# Fitting a minibinder to a sea urchin DVR-1 homolog

How does a small helical protein grip a surface made mostly of strands and loops? This site on the DVR-1 homolog of Strongylocentrotus purpuratus mixes oily side chains with polar groups, and a binder must make up for any hydrogen bonds to water that it displaces. All structures and binding outcomes here are computed, not measured.

Target sequence: PDTDNDIASRDSASSLNSDWQCKRKNLFVNFEDLDWQEWIIAPLGYVAFYCQGECAFPLNGHANATNHAIVQTLVHHMSPSHVPQPCCAPTKLSPITVLYYDDSRNVVLKKYKNMVVRACGCL

Starting binder, 76 residues: GVKLDEEEGEEVLESAIGIMEQLVYLAKAGMDKEYVKRDARKVVRIIEEIFKENGLDELVKRLREAEREHLEAIDN

Modelled complex:
């Protein structure tokens, strides 16, 4: 019997490789889901994003890689068991501002650093 | 109450504007516009009262103008 299913399987695998590269992914944080809504007056949530993906050899120009990460990728390619691939992590972050009640029921405005991922890269 | 000088008031105004910008972004991301606008109005009401208690009348004017601009941005 003729079986042609192997070709379709190969095509599916090749399309998945590009989706694994380090990139920024959407993440909406709803403060109610964290049980923070009782002390946070505003905002109700925010878009935080996150980084996910592989930093595999070869790193392309879109990997936002440090020189260290480029070298680490090369060493990993040559000796996979001795050093891991670099990490897909934030290279740029931004703050958010929150209006909330403190323990004494005073209203506070505070800027929280490093809450929003603006860019991801291989570090 | 909260005590503020003019420099601290400017920082508070900048922070309030930051919250309203975050709310505009939430509305554009699909959050209920009326709920987002209530949040924006809540922020302004609270901060306006603080500014008035500290005699920062010019900052009240600037806060209300910023509110108008951001409520319009939420609607559009």
């Amino acid at each position: 019997p003729d079986t042609d299913n192997d070709i379709a399987s190969r095509d599916s695998a090749s399309s998945l490789n590009s989706d694994w590269q380090c990139k920024r992914k959407n993440l909406f944080v709803n403060f109610e889901d964290l049980d923070w809504q009782e002390w946070i007056i505003a905002p109700l949530g925010y878009v935080a994003f996150y980084c996910q993906g592989e930093c595999a050899f070869p790193l392309n120009g879109h990997a936002n890689a440090t020189n260290h990460a480029i070298v680490q990728t090369l060493v990993h390619h040559m000796s996979p068991s001795h050093v891991p691939q670099p990490c897909c992590a934030p290279t740029k972050l931004s703050p958010i501002t929150v209006l909330y009640y403190d323990d004494s029921r005073n209203v506070v405005l505070k800027k929280y650093k490093n809450m929003v991922v603006r860019a991801c890269g291989c570090l | 109450g909260v005590k503020l000088d003019e420099e601290e008031g400017e920082e508070v105004l900048e922070s309030a504007i930051g919250i309203m910008e975050q709310l505009v972004y939430l509305a554009k991301a699909g959050m209920d516009k009326e709920y987002v606008k209530r949040d924006a109005r809540k922020v302004v009401r609270i901060i306006e009262e603080i500014f008035k208690e500290n005699g920062l009348d010019e900052l009240v004017k600037r806060l209300r103008e910023a509110e108008r601009e951001h409520l319009e941005a939420i609607d559009n």

Each candidate carries substitutions in the binder and is compared with its parent, the best design so far.

## 1. I19Q and Y25F

Would I19Q and Y25F, both in helix 1, improve on a start that has no reliably modelled placement?

No, the prediction is a setback. This candidate cannot be placed reliably either, so contacts offer no explanation.

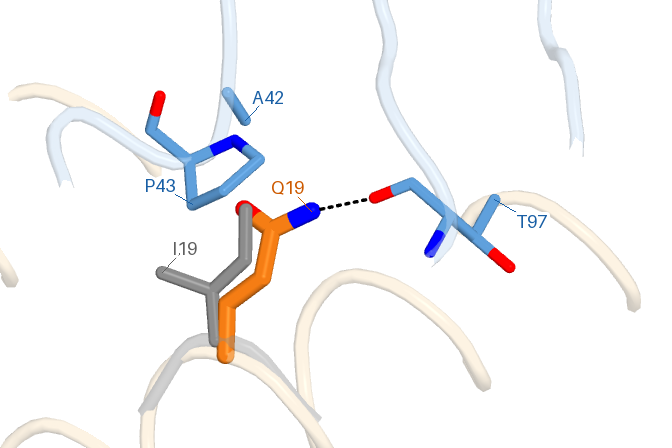
I19Q near target Ala42, Pro43 and Thr97, with the parent overlaid on the new pose (old side chain gray, new orange, target residues blue). These views use one predicted model apiece and draw its polar contacts as dashes; only those that persist from model to model count as bonds in the text.

## 2. Y35K and D39N

Binder Tyr35 and Asp39, in helix 2, have no dependable contacts. Are Y35K and D39N bad news for binding?

No, predicted binding rises sharply, and this becomes the parent. Lys35 forms a salt bridge with target Glu32 and leans on Leu44. Asn39 hydrogen-bonds to the target backbone at Ile41 and Leu44 and nestles against Ala42 and Leu44. Charge pairing and backbone recognition may both help, though this candidate cannot separate them.

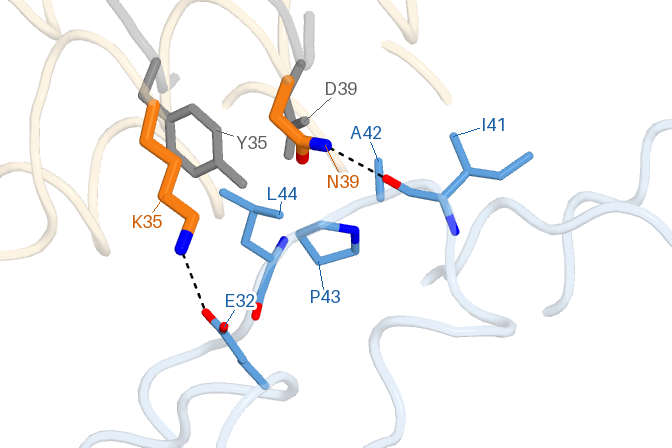
D39N and Y35K with target Glu32 and Ile41 through Leu44.

## 3. V36W and N39F

In helix 2, Val36 grazes target Leu44 and Asn39 holds the target's loop backbone. Do V36W and N39F improve or worsen binding?

They worsen predicted binding severely, leaving no trustworthy placement. Phenylalanine cannot make asparagine's hydrogen bonds, a likely cause, although tryptophan's bulk may contribute.

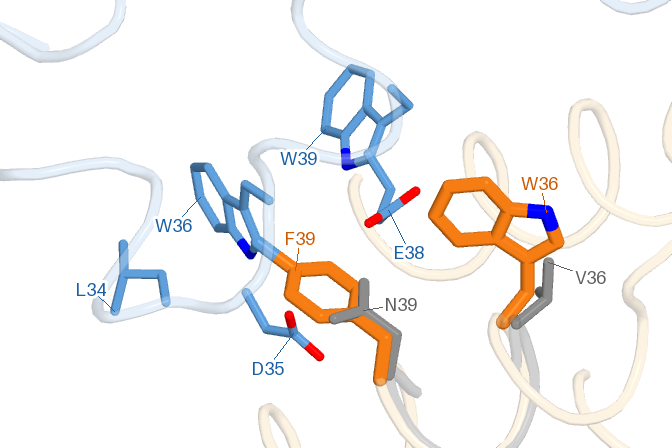
N39F and V36W near target Leu34, Trp36 and Trp39, with the parent overlaid on the new pose.

## 4. S15Y

Ser15, in helix 1, rests on target Leu109. Does binding get worse or better with S15Y?

Worse, by prediction. Tyr15 reaches target Thr97, Leu109 and Lys111, but binder Ile19, Gln22 and Ile50 lose contacts. The rigid ring may nudge the binder out of position.

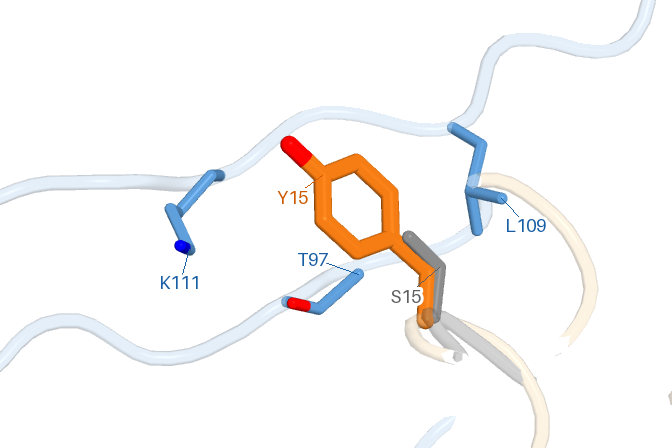
S15Y with target Thr97, Leu109 and Lys111.

## 5. L23V and A29W

In helix 1, Leu23 meets target Pro43 and Ala29 meets target Phe28. Would L23V with A29W improve on the parent?

No, it is a computed setback. Val23 keeps its partner, and Trp29 spreads over target Asn26, Phe28, Val47 and Phe49. However, binder Asn39 loses its hydrogen bond to target Leu44, which may outweigh the added coverage.

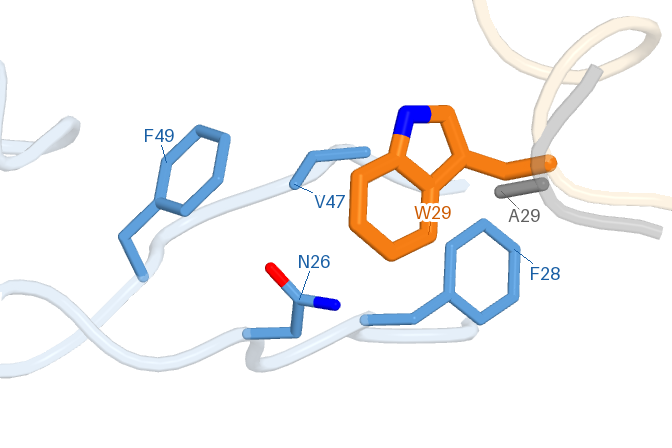
A29W with target Asn26, Phe28, Val47 and Phe49.

## 6. Q22L

Gln22, in helix 1, lies against target Pro43. Is Q22L bad news?

Yes, predicted binding suffers. Leu22 contacts target Ile96 instead, and binder Ala29 leaves target Phe28. A greasier side chain apparently does not compensate for the altered fit.

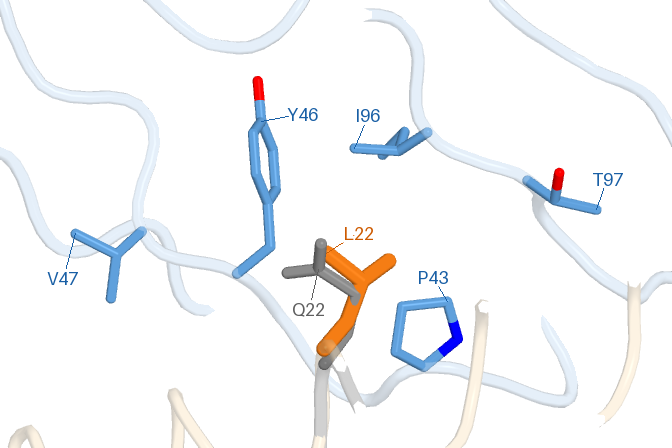
Q22L with target Pro43, Tyr46 and Ile96.

## 7. K42I

Lys42, in helix 2, lies along target Ile41. Does K42I improve or worsen binding?

Neither: it looks neutral in the model, so the parent stays. Ile42 only brushes that partner, and binder Lys35 loses its salt bridge. Lysine's long carbon chain may already supply the nonpolar contact that is useful here.

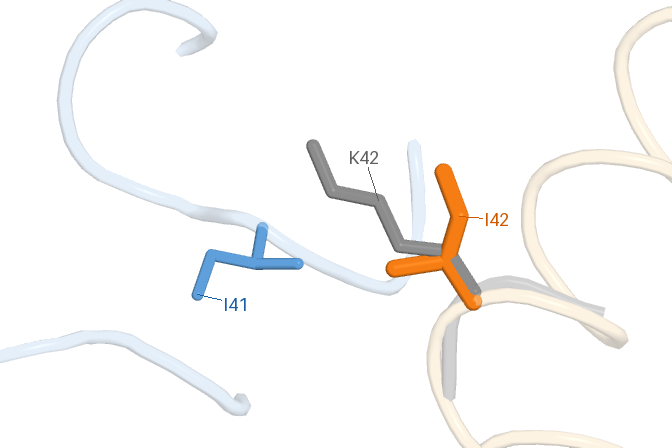
K42I with target Ile41.

## 8. V43F

Val43, in helix 2, touches target Leu99. Does binding get worse or better with V43F?

Worse, the calculation suggests. Phe43 keeps that contact and adds target Ala42, but binder Ile19, Gln22 and Ala29 lose contacts. The larger ring may prop helix 1 away from the surface.

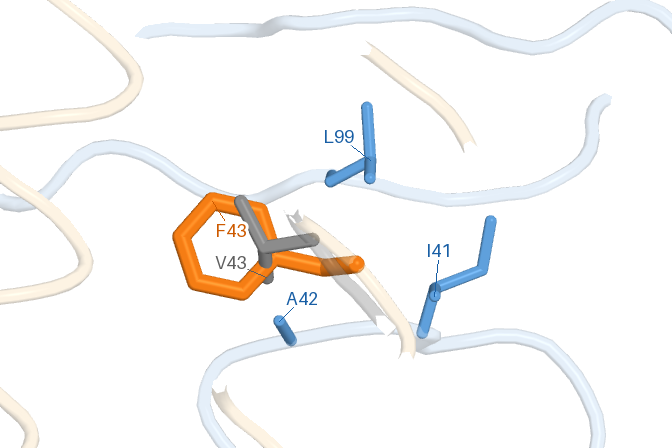
V43F with target Ile41, Ala42 and Leu99.

## 9. A29V and M31V

Ala29, in helix 1, touches target Phe28, while Met31, in the following loop, touches target Phe28 and Leu44. Would A29V with M31V be an upgrade?

No, it is predicted to be a lateral change and is not kept. Val29 skims target Val47, Val31 retains only target Phe28, and binder Lys35 loses its salt bridge and its contact with target Leu44. This end of the interface seems to tolerate some rearrangement.

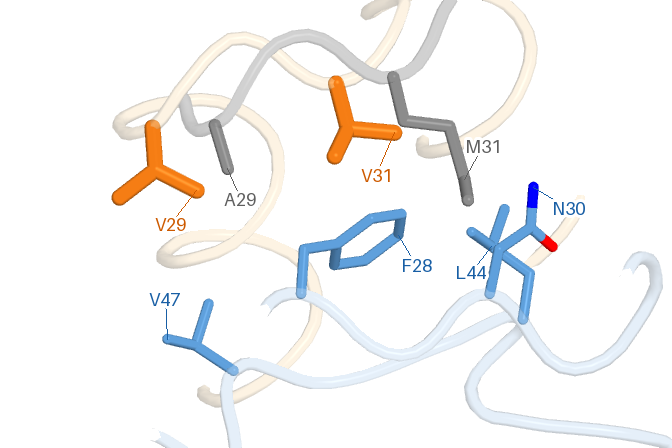
M31V and A29V with target Phe28, Asn30, Leu44 and Val47.

## 10. G18D

Gly18, in helix 1, has no lasting contact with the target. Is G18D bad news?

No, predicted binding rises slightly, and this becomes the parent. Asp18 hydrogen-bonds to target Thr97, which may explain the gain. Replacing flexible glycine could also steady the helix.

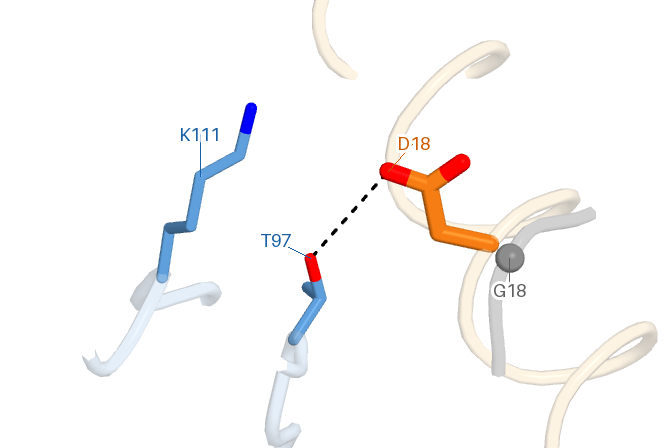
G18D with target Thr97 and Lys111.

## 11. I19L and K42T

Binder Ile19 spans target Ala42, Pro43, Thr97, Val98 and Leu99, while binder Lys42 meets target Ile41. Do I19L and K42T help or hurt?

Neither, by prediction, and the parent stays. Leu19 gives up target Val98 and Leu99, and Thr42 hardly reaches target Ile41. A new hydrogen bond from binder Gln22 to the backbone of target Thr97 may help offset the losses.

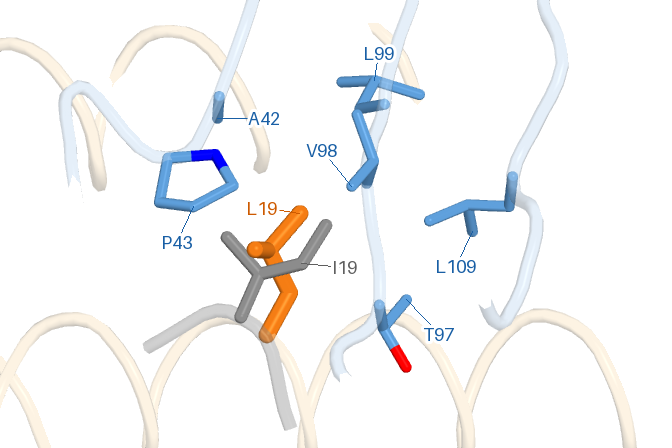
I19L with target Ala42, Pro43, Thr97, Val98 and Leu99.

## 12. S15L

Binder Ser15 still rests on target Leu109. Does binding get worse or better with S15L?

Most likely neither, according to the model, so serine stays. Leu15 touches target Thr97 and Leu109, while gains and losses elsewhere seem to cancel. Leucine may be easier to accommodate than tyrosine's ring.

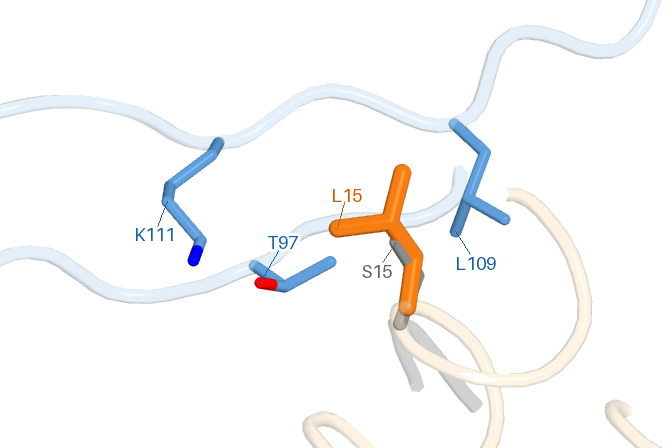
S15L with target Thr97, Leu109 and Lys111.

## 13. L26W

Leu26, in helix 1, sits among target Phe28, Leu44, Gly45 and Tyr46. Would L26W improve on the parent?

No, the computed change is lateral, and leucine stays. Trp26 adds target Val29 and Asn30 but drops Leu44, suggesting that the extra bulk shifts the contact without improving it.

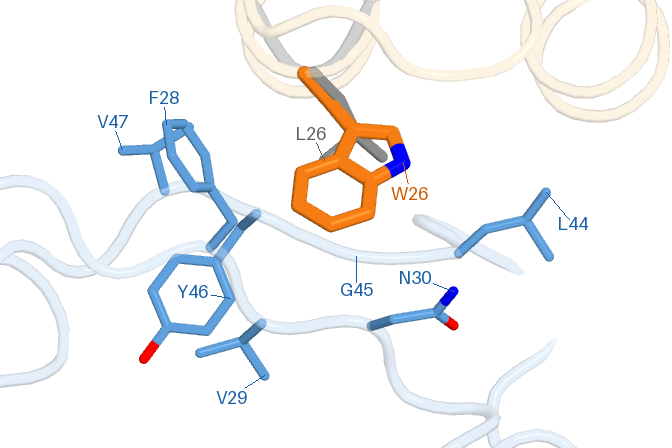
L26W with target Phe28, Val29, Asn30, Leu44 and Tyr46.

## 14. D18E

Binder Asp18 hydrogen-bonds to target Thr97. Is lengthening it with D18E bad news?

No, the prediction is neutral, and aspartate stays. Glu18 keeps the hydrogen bond and adds a salt bridge to target Lys111. The cost of ordering a longer side chain and shedding water may cancel that attraction.

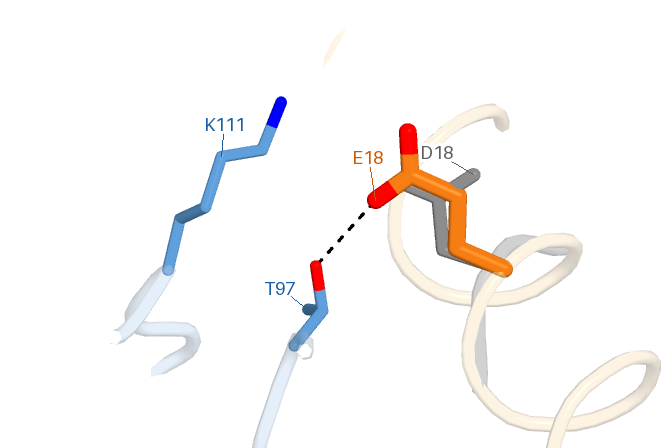
D18E with target Thr97 and Lys111.

## 15. N39L

Binder Asn39 hydrogen-bonds to the backbone of target Ile41 and Leu44. Does N39L improve or worsen binding?

It worsens predicted binding drastically, and the binder no longer settles into a credible position. Leucine is close to asparagine in size but lacks its amide, so this lone substitution points to those hydrogen bonds as an anchor.

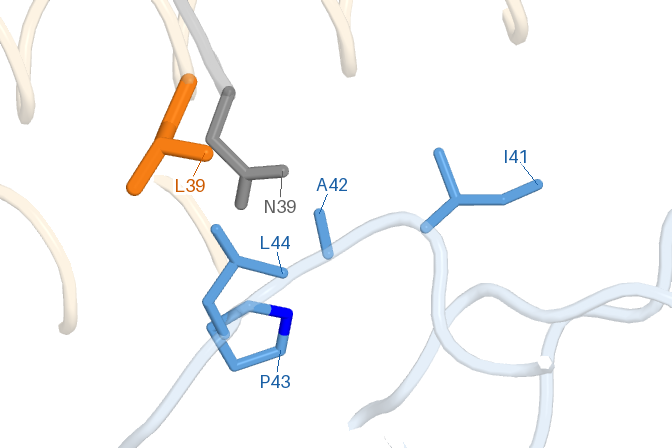
N39L with target Ile41, Ala42, Pro43 and Leu44.

## 16. Q22T

In the current parent, Gln22 only grazes target Tyr46 and Ile96. Does binding get worse or better with Q22T?

Better, by prediction, and the substitution is kept. Thr22 settles against target Pro43 and Tyr46. Its short, branched side chain probably fits this spot better than the longer glutamine or leucine.

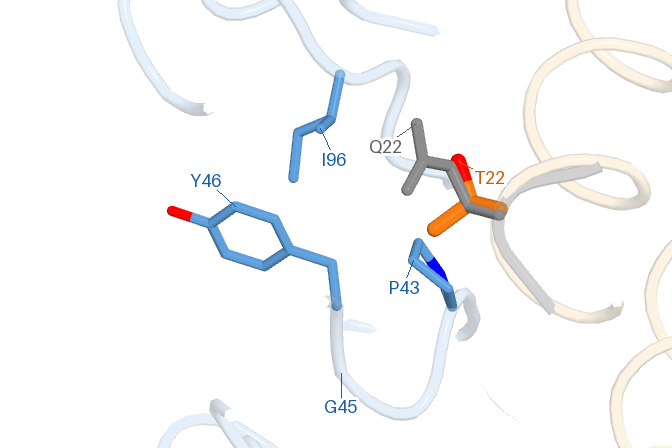
Q22T with target Pro43, Gly45, Tyr46 and Ile96.

## Which design comes out best?

Candidate 16, carrying G18D, Q22T, Y35K and D39N, has a confidently modelled interface and is predicted to bind far better than the start.

Final sequence: GVKLDEEEGEEVLESAIDIMETLVYLAKAGMDKEKVKRNARKVVRIIEEIFKENGLDELVKRLREAEREHLEAIDN

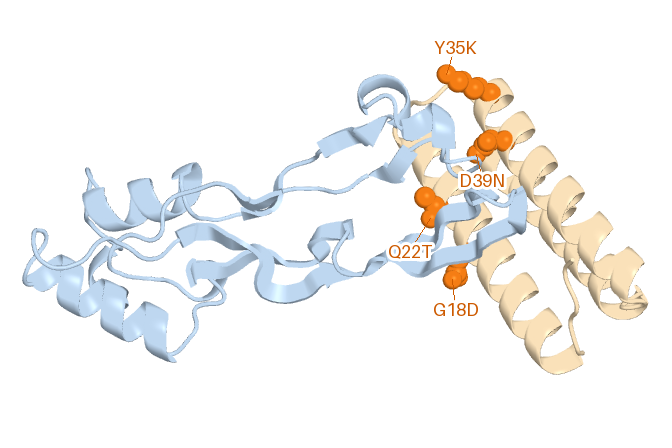
The final complex, with the target pale blue, the binder pale orange and side chains that differ from the start as orange spheres.

## What does this target want from a binder?

The predictions most clearly favor binder Asn39, whose small amide pairs with the target's loop backbone. They also favor a compact threonine at binder position 22 and, slightly, an acidic side chain at 18 that reaches target Thr97. Binder Lys35 complements target Glu32, although several candidates lose that salt bridge at no overall predicted cost.

Around these positions, the favored design makes a broad nonpolar contact. Binder Ile19 bridges the target's loop and strand, Leu26 lies against target Phe28 and Tyr46, and binder Val43, Ile46 and Ile50 together cover target Ile41, Leu99 and Val107.

The predictions argue against a hydrophobic replacement at binder position 39, leucine at 22, and aromatic rings at 15, 43 and possibly 29. Those rings touch more of the target locally, but come with contacts lost elsewhere.